User: My target is a DUF218 domain-containing protein from Anaerostipes. The site spans helices, a strand and nearby loops, and the binder is a nanobody.

Target: MKTGFISDVNQIAGFLAERNIETLSRETLKAVSGQEQADAVLVFGNDLPYTAEFASEVFKKGIAKKMIFCGGIGHSTGRLRKAVGESPAYPWDTQELEDLTEAEIYARIACQIYKTDPADIYLDKESTNSGENAENALKIIKEHGIGKQILILIQDPLLQKRASASLKRYETESRIISYAPFIPRLKEDGAWQTEIKNLWSRERMLQLILGEISRLRDDENGYGPRGKDFIVHVDVPEPVIGAYERLKKEYPEIESGAR

Starting nanobody: EVQLVESGGRLVRTGGSLRLSCAASGYTIRTYAMGWFRQAPGKEREVVAAIYPSLGVTWYADSVKGRFTISRDNAKNTVYLQMNSLKPEDTAVYYCARGGKGRYHGGPDFPADYWGQGTQVTVSS

Predicted complex (target, then binder):
């Protein structure tokens, strides 16, 4: 595996996998906010079943009062269904998942594997993009009288930064804790440092990181205020831009990933 | 046309058991949330049990936990409520309901979009 490739992927992934609090715990929340529980943990739709597992662990530890899973049928739904249905870690086959939205698959993980009380779970089964995830999560919060002083946002690590920027576009009064469930890092042999299963294919990972940088750059082609104005401004560091340009040149056939 | 038809309600003695059935037509129940509600005289209708096939779980109100069991038979397109250890306060008209699409929340604000006509359960002392 080329050392330059690994370094460039790790540079971008480390930037994308946002954590704006060092440790996610009741103690850390109390230190930064004065409260030991967030009002809700939000999970936006993505390829990875692990995001729902991590959010369920957060909830089981009493770190949030409610769980909100967002995601209808979209670009990542087939990948999520395959990751869950073909894995021996889950008791469901692909037929059982065929008609389920992303939010429903996440809630099934929470309820059946983590034994979460369904009364504590709210679903948005309709959204197909990050802006809709954010809008529909906020509608659920308003409609059900859920507090919004502190919200925890969990997404695919490679989508975490833009998910946070999308939510901040619609919600300016809440403290938003952006907390990627893990920090993706390639070892020198090209394998992931983490032992987490059911991650991205190599091609999908490249689609995501290249697409995310192009969307986050605040220029006329991006999603920031100087472009489409879908997200708040994000500063993309020069080393990350450099890594992006090198990878884009090396893999010109890779189309940016949707989500 | 969606229809839900309850049956099985009758008079039973305290401590007795009863099984209600809800035959669905016009759709298949496989992936829809289904609930049983009850309404006692002079009281508001309340959800007592729900089954969430998409989530693979059931939910019960505290007043019936351990005594009532919701189940389904997809081949018969029917939802059941098994009621054991019946008490006089279980006397009510019992309604079957289908959960709506869109956003949902478990428990007492189950968002029903279709209802059956109801079946009377009377528990005598």
């Amino acid at each position: 595996m080329k050392t330059g490739f690994i370094s460039d992927v790790n540079q971008i992934a480390g930037f994308l996998a946002e954590r704006n609090i060092e440790t996610l715990s009741r103690e850390t929340l109390k230190a930064v906010s004065g409260q030991e529980q967030a009002d809700a943990v939000l999970v936006f739709g993505n390829d990875l079943p692990y995001t729902a597992e991590f959010a369920s662990e957060v909830f089981k530890k009493g770190i949030a009062k409610k769980m909100i899973f967002c995601g209808g049928i979209g670009h990542s739904t087939g990948r999520l269904r395959k990751a869950v249905g073909e894995s021996p870690a889950y008791p469901w086959d692909t037929q059982e998942l065929e008609d389920l939205t992303e939010a429903e698959i996440y809630a099934r993980i929470a309820c059946q594997i983590y034994k979460t009380d369904p009364a504590d779970i709210y679903l948005d089964k309709e959204s197909t993009n990050s802006g809709e995830n954010a809008e529909n999560a906020l509608k659920i919060i308003k409609e059900h009288g859920i507090g919004k002083q502190i919200l925890i946002l969990i997404q695919d690590p490679l989508l975490q930064k833009r998910a946070s920027a999308s939510l901040k576009r619609y919600e300016t009064e809440s403290r938003i804790i952006s907390y990627a469930p893990f920090i993706p890092r390639l070892k020198e042999d090209g394998a992931w440092q983490t032992e987490i299963k059911n991650l991205w294919s190599r091609e999908r990972m490249l689609q995501l990181i290249l697409g995310e940088i192009s969307r986050l750059r605040d220029d006329e082609n991006g999603y920031g205020p100087r472009g489409k104005d879908f997200i708040v401004h994000v500063d993309v560091p020069e080393p990350v831009i450099g890594a992006y340009e090198r990878l884009k040149k090396e893999y010109p056939e890779i189309e940016s990933g949707a989500r | 046309e969606v229809q839900l038809v309850e049956s099985g309600g009758r008079l039973v003695r305290t401590g007795g058991s009863l099984r209600l059935s809800c035959a669905a037509s016009g759709y298949t129940i496989r992936t829809y949330a289904m609930g049983w509600f009850r309404q006692a005289p002079g009281k508001e209708r309340e959800v007592v049990a729900a089954i969430y096939p998409s989530l693979g779980v059931t939910w019960y109100a505290d007043s019936v936990k351990g005594r009532f069991t919701i189940s389904r038979d997809n081949a018969k397109n029917t939802v059941y409520l098994q009621m054991n250890s019946l008490k006089p306060e279980d006397t009510a008209v019992y309604y079957c309901a289908r959960g709506g699409k869109g956003r949902y929340h478990g428990g007492p604000d189950f968002p029903a979009d279709y209802w059956g006509q109801g079946t009377q359960v009377t528990v005598s002392s």

Advisor: All structures and binding changes here are computed, not measured. Numbering is sequential along each chain, with no antibody scheme. Swaps are in the nanobody, and each mutant is compared with the parent, the best design so far.

User: Is Ser54Asp worth synthesizing for tighter binding?

Advisor: No, it is predicted to bind far worse. Ser54 in CDR2 hydrogen-bonds to target Glu104 and, through its backbone, target Arg108. The mutant has no reliable pose, plausibly because aspartate brings negative charge beside that glutamate.

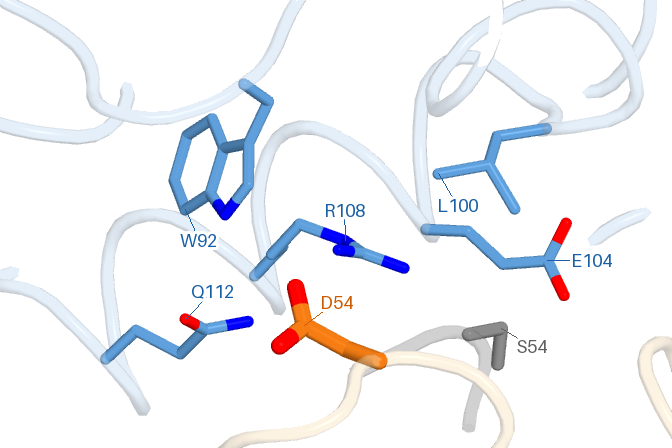
Ser54Asp overlaid on the parent's pose near target Glu104 and Arg108, with the old side chain gray, the new orange and target residues blue. Dashes in these pictures mark polar contacts in a single prediction; a bond that most other predictions lack is treated as absent in the text.

User: What would you expect from Val57Asn with Tyr104Trp?

Advisor: Weaker predicted binding. Val57 in CDR2 rests against target Cys111 and Pro118, while Tyr104 in CDR3 contacts target Leu123 and pairs with its backbone. The mutant cannot be placed confidently, and either added polarity or added bulk could be responsible.

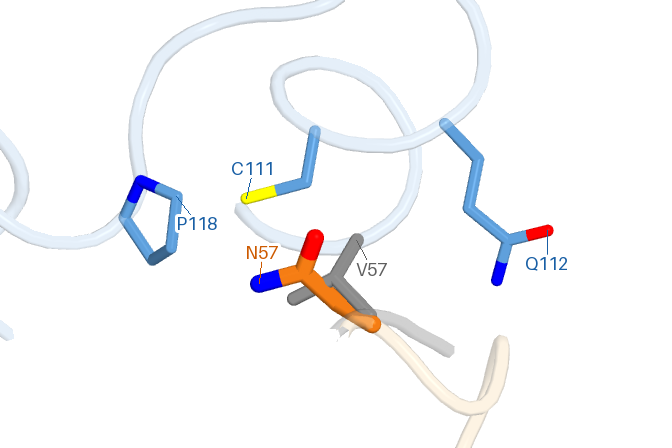
Val57Asn overlaid on the parent's pose near target Cys111 and Pro118.

User: Characterise the outcome of Gly102Asp with Arg103Thr.

Advisor: Improved predicted binding, making this the parent. In CDR3, Gly102 grazes target Leu123, Lys125 and Glu126, whereas aspartate brushes only the lysine. Thr103 gives up arginine's packing against target Ile140 and salt bridge to target Glu143. Nanobody His105 also loses its hydrogen bond to target Tyr122. These losses do not explain the gain.

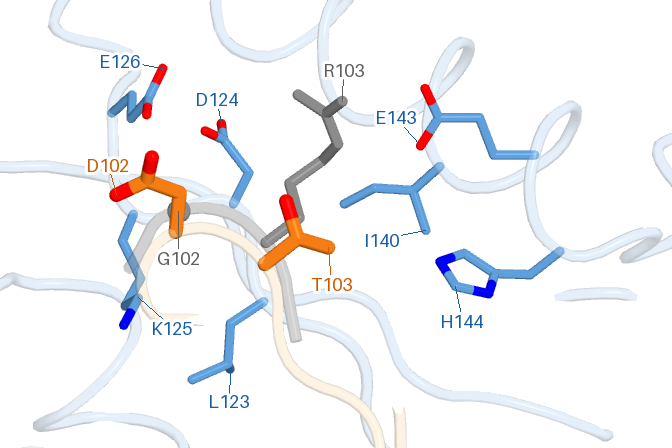
Gly102Asp and Arg103Thr near target Lys125, Ile140 and Glu143.

User: How does Val57Ile affect the thermodynamic favourability of binding?

Advisor: It is predicted to fall sharply. Both side chains touch target Cys111 and Pro118, so the contacts offer no explanation, though the patch may fit valine's size closely.

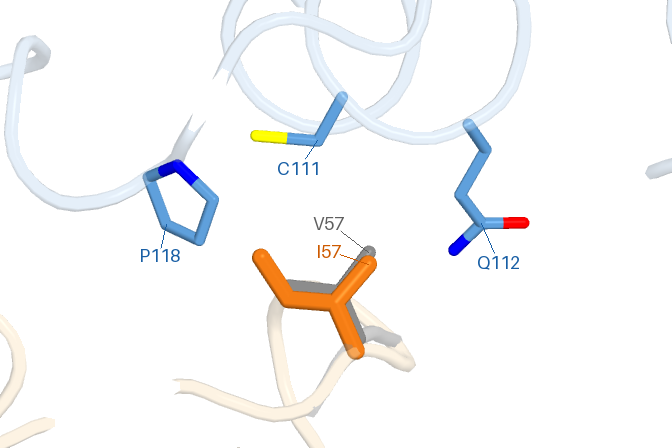
Val57Ile beside target Cys111 and Pro118.

User: Is Asp102Tyr with Asp109Phe worth making?

Advisor: No, computed binding is far worse. In the parent's CDR3, Asp102 skims target Lys125 and Asp109 has no stable contact. Replacing both acids with aromatic rings leaves no dependable pose, and neither swap can be singled out.

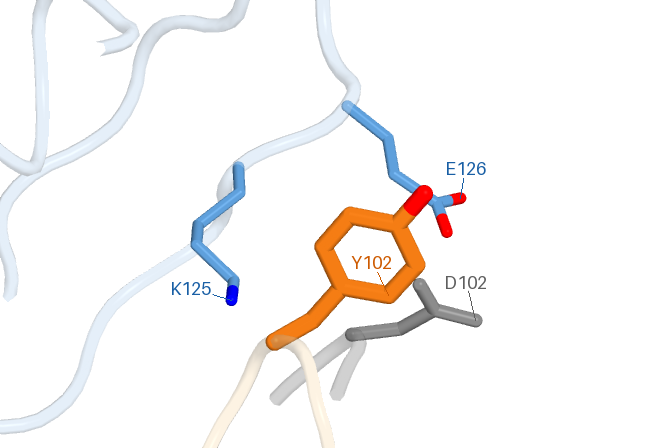
Asp102Tyr overlaid on the parent's pose near target Lys125 and Glu126.

User: What should Arg30Leu with Trp59Phe do to binding strength?

Advisor: Weaken it greatly, by prediction. Arg30 in CDR1 forms a salt bridge with target Asp99, which leucine cannot keep. Neither ring at CDR2 position 59 steadily touches the target in this comparison, so any effect there may be indirect. Either swap could be responsible.

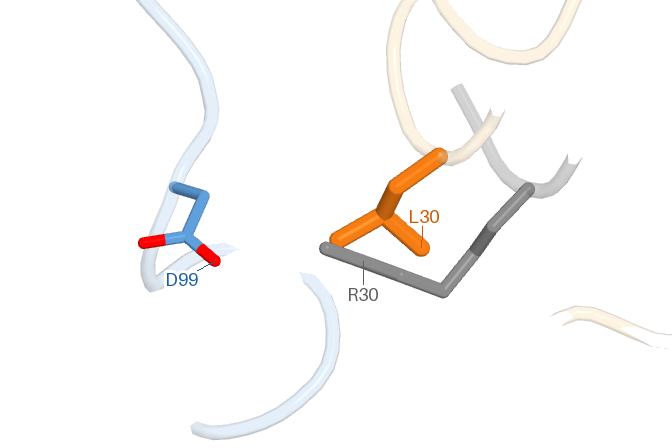
Arg30Leu near target Asp99.

User: Characterise Ser54Val with Asp102Gly.

Advisor: Severely impaired binding is predicted, with no trustworthy pose. Valine lacks the hydroxyl that Ser54 offers target Glu104, and glycine removes the acid near target Lys125. Both losses may matter.

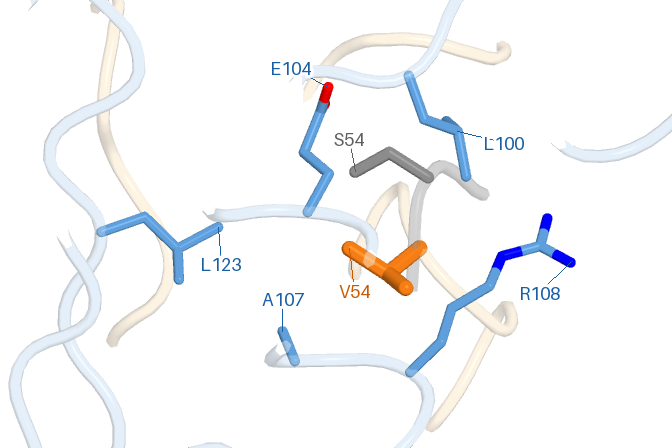
Ser54Val near target Glu104, Ala107 and Arg108.

User: How does Pro53Glu affect favourability?

Advisor: It is about the same in the prediction, so the parent stays. This CDR2 position hydrogen-bonds to target Arg108 through its backbone before and after, which may explain the tolerance.

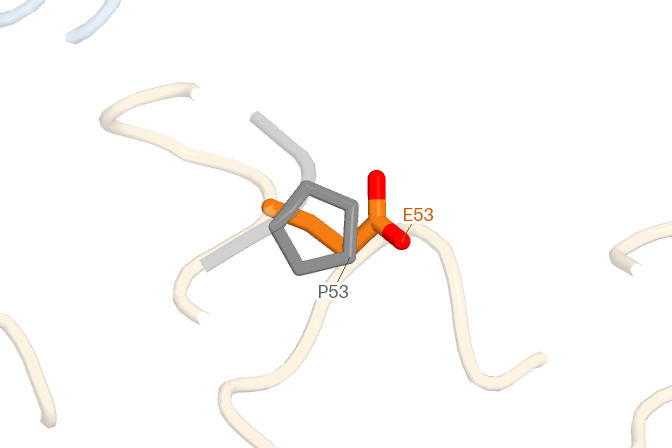
Pro53Glu, with no target residue close enough to draw.

User: Is Gly106Tyr worth synthesizing?

Advisor: No, it is expected to bind worse. Gly106 in CDR3 lightly touches target Pro118 and Ala119, and tyrosine settles against that proline. The added packing does not explain the loss; perhaps the loop needs glycine's flexibility.

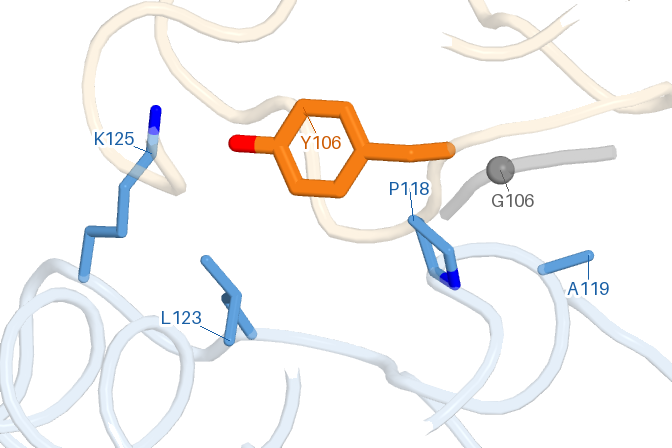
Gly106Tyr near target Pro118 and Ala119.

User: What would Ser54Ala with His105Lys do?

Advisor: Weaken predicted binding. Ala54 still touches target Glu104 and makes a backbone hydrogen bond to target Arg108, but loses the bond to the glutamate. In CDR3, Lys105 keeps histidine's packing against target Tyr122 and adds a hydrogen bond to it. A cost for losing the hydroxyl fits every Ser54 mutant, though it is not isolated here.

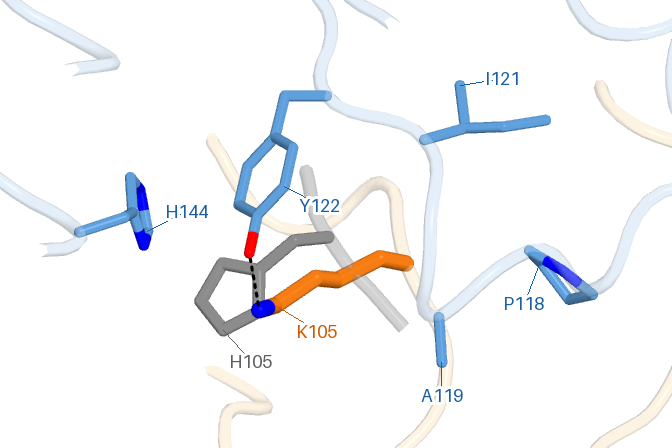
His105Lys near target Ala119 and Tyr122.

User: Describe the outcome of Tyr52Arg.

Advisor: Impaired binding, as modelled. Neither residue at this CDR2 position holds a target contact, but the pose shifts and nanobody Leu55 loses its backbone hydrogen bond to target Gln112. Tyrosine may support the loop's placement.

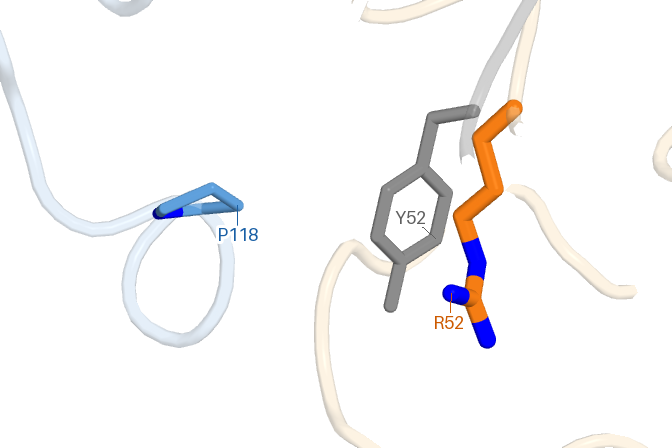
Tyr52Arg near target Pro118.

User: How does favourability respond to Gly56Trp with Lys101Trp?

Advisor: It drops steeply in the prediction. Gly56 in CDR2 and Lys101 in CDR3 make backbone hydrogen bonds to target Gln112 and Lys125, respectively. No convincing pose emerges for the mutant, perhaps because one or both large rings cannot fit.

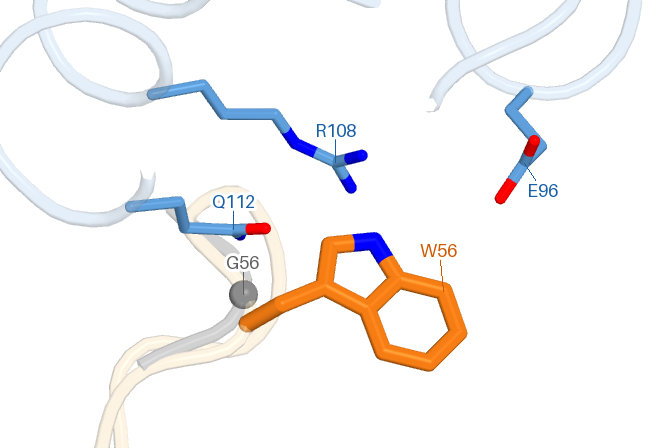
Gly56Trp near target Arg108 and Gln112.

User: Is Pro111Arg worth making for tighter binding?

Advisor: Yes, it is predicted to bind better and becomes the parent. Pro111 in CDR3 has no lasting contact, whereas arginine hydrogen-bonds to the backbone of target Glu143 and lies against target His144. Nanobody Asp102 gains backbone pairing with target Lys125, and nanobody Asp109 gains hydrogen bonds to target Tyr122 and His144. The long hydrogen-bond donor may help seat the whole loop.

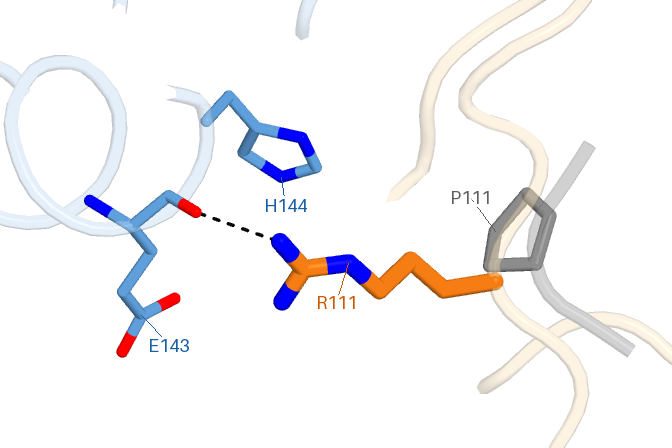
Pro111Arg beside target Glu143 and His144.

User: What do you expect from Thr103Pro with Pro108Gly?

Advisor: Much weaker predicted binding, without a reliable pose. In CDR3, Thr103 only brushes target Leu123 and Lys125, and Pro108 grazes target Ala119. Adding one proline and removing another may disturb the loop's shape.

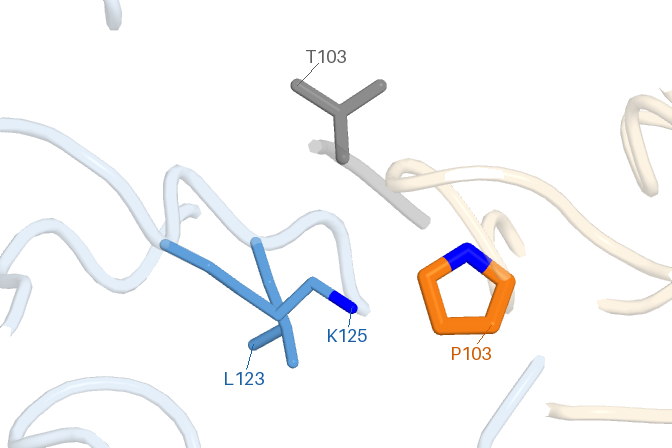
Thr103Pro overlaid on the parent's pose near target Leu123 and Lys125.

User: Characterise Leu55Ala with Gly107Glu.

Advisor: Greatly impaired computed binding, with placement uncertain. Leu55 in CDR2 nestles against target Glu104 and Ala107, with a backbone hydrogen bond to target Gln112. Gly107 in CDR3 just reaches target Ala119. Alanine may sacrifice packing, glutamate may strain CDR3, or both.

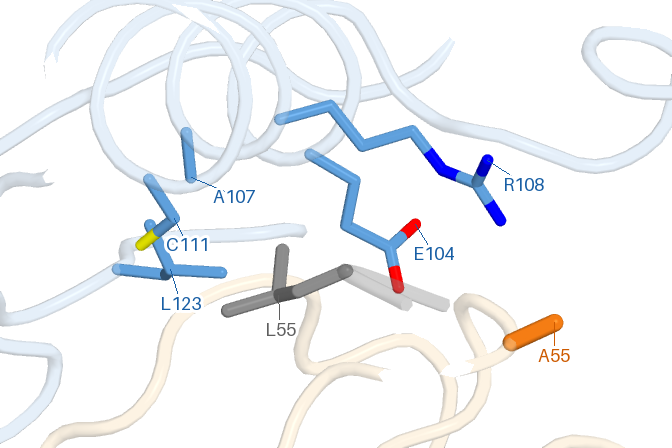
Leu55Ala overlaid on the parent's pose near target Glu104 and Ala107.

User: How do Arg30Ser and Gly56Leu together affect favourability?

Advisor: It is predicted to rise, and both are kept. Ser30 loses the salt bridge to target Asp99. Where Gly56 scarcely meets target Arg108 and Gln112, leucine presses against both and target Trp92, and its backbone hydrogen-bonds to the glutamine. Nanobody Tyr104 and Asp109 also gain packing against target Tyr122. Leucine plausibly fills spare space with nonpolar surface, although neither swap is tested alone.

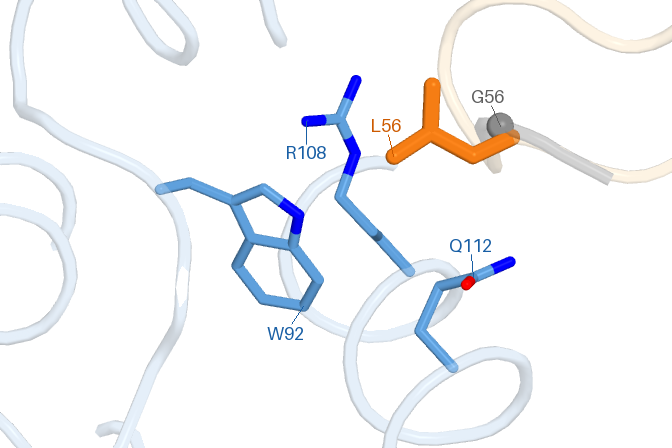
Gly56Leu beside target Trp92, Arg108 and Gln112.

User: Which design is best overall?

Advisor: The one carrying Arg30Ser, Gly56Leu, Gly102Asp, Arg103Thr and Pro111Arg. Its predicted binding is far better than the start's, with a confidently modelled interface.

Final nanobody: EVQLVESGGRLVRTGGSLRLSCAASGYTISTYAMGWFRQAPGKEREVVAAIYPSLLVTWYADSVKGRFTISRDNAKNTVYLQMNSLKPEDTAVYYCARGGKDTYHGGPDFRADYWGQGTQVTVSS

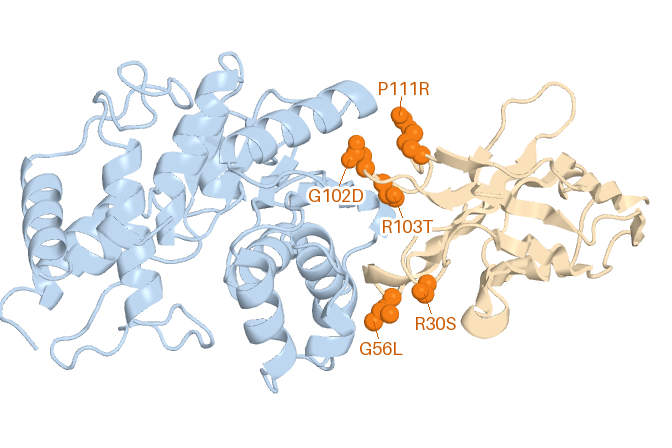
The final complex, with the target pale blue, the nanobody pale orange and side chains differing from the start as orange spheres.

User: What does this target want from a binder?

Advisor: The predictions favour a closely fitted CDR2: a small hydroxyl at 54 for target Glu104, leucine at 55 for target Ala107 and Cys111, leucine at 56 for target Trp92, Arg108 and Gln112, and valine at 57 for target Cys111 and Pro118.

In CDR3, they favour Tyr104 and Asp109 against target Tyr122, Gly106 pairing with the backbone of target Ile121, and a long arginine at 111 against target His144. The salt bridges from nanobody positions 30 and 103 appear dispensable.

Single swaps argue against aspartate at 54, isoleucine at 57, arginine at 52 and tyrosine at 106. Paired swaps caution, less certainly, against removing the hydroxyl at 54, shrinking Leu55, adding large aromatic rings to these loops or moving CDR3's proline from 108 to 103.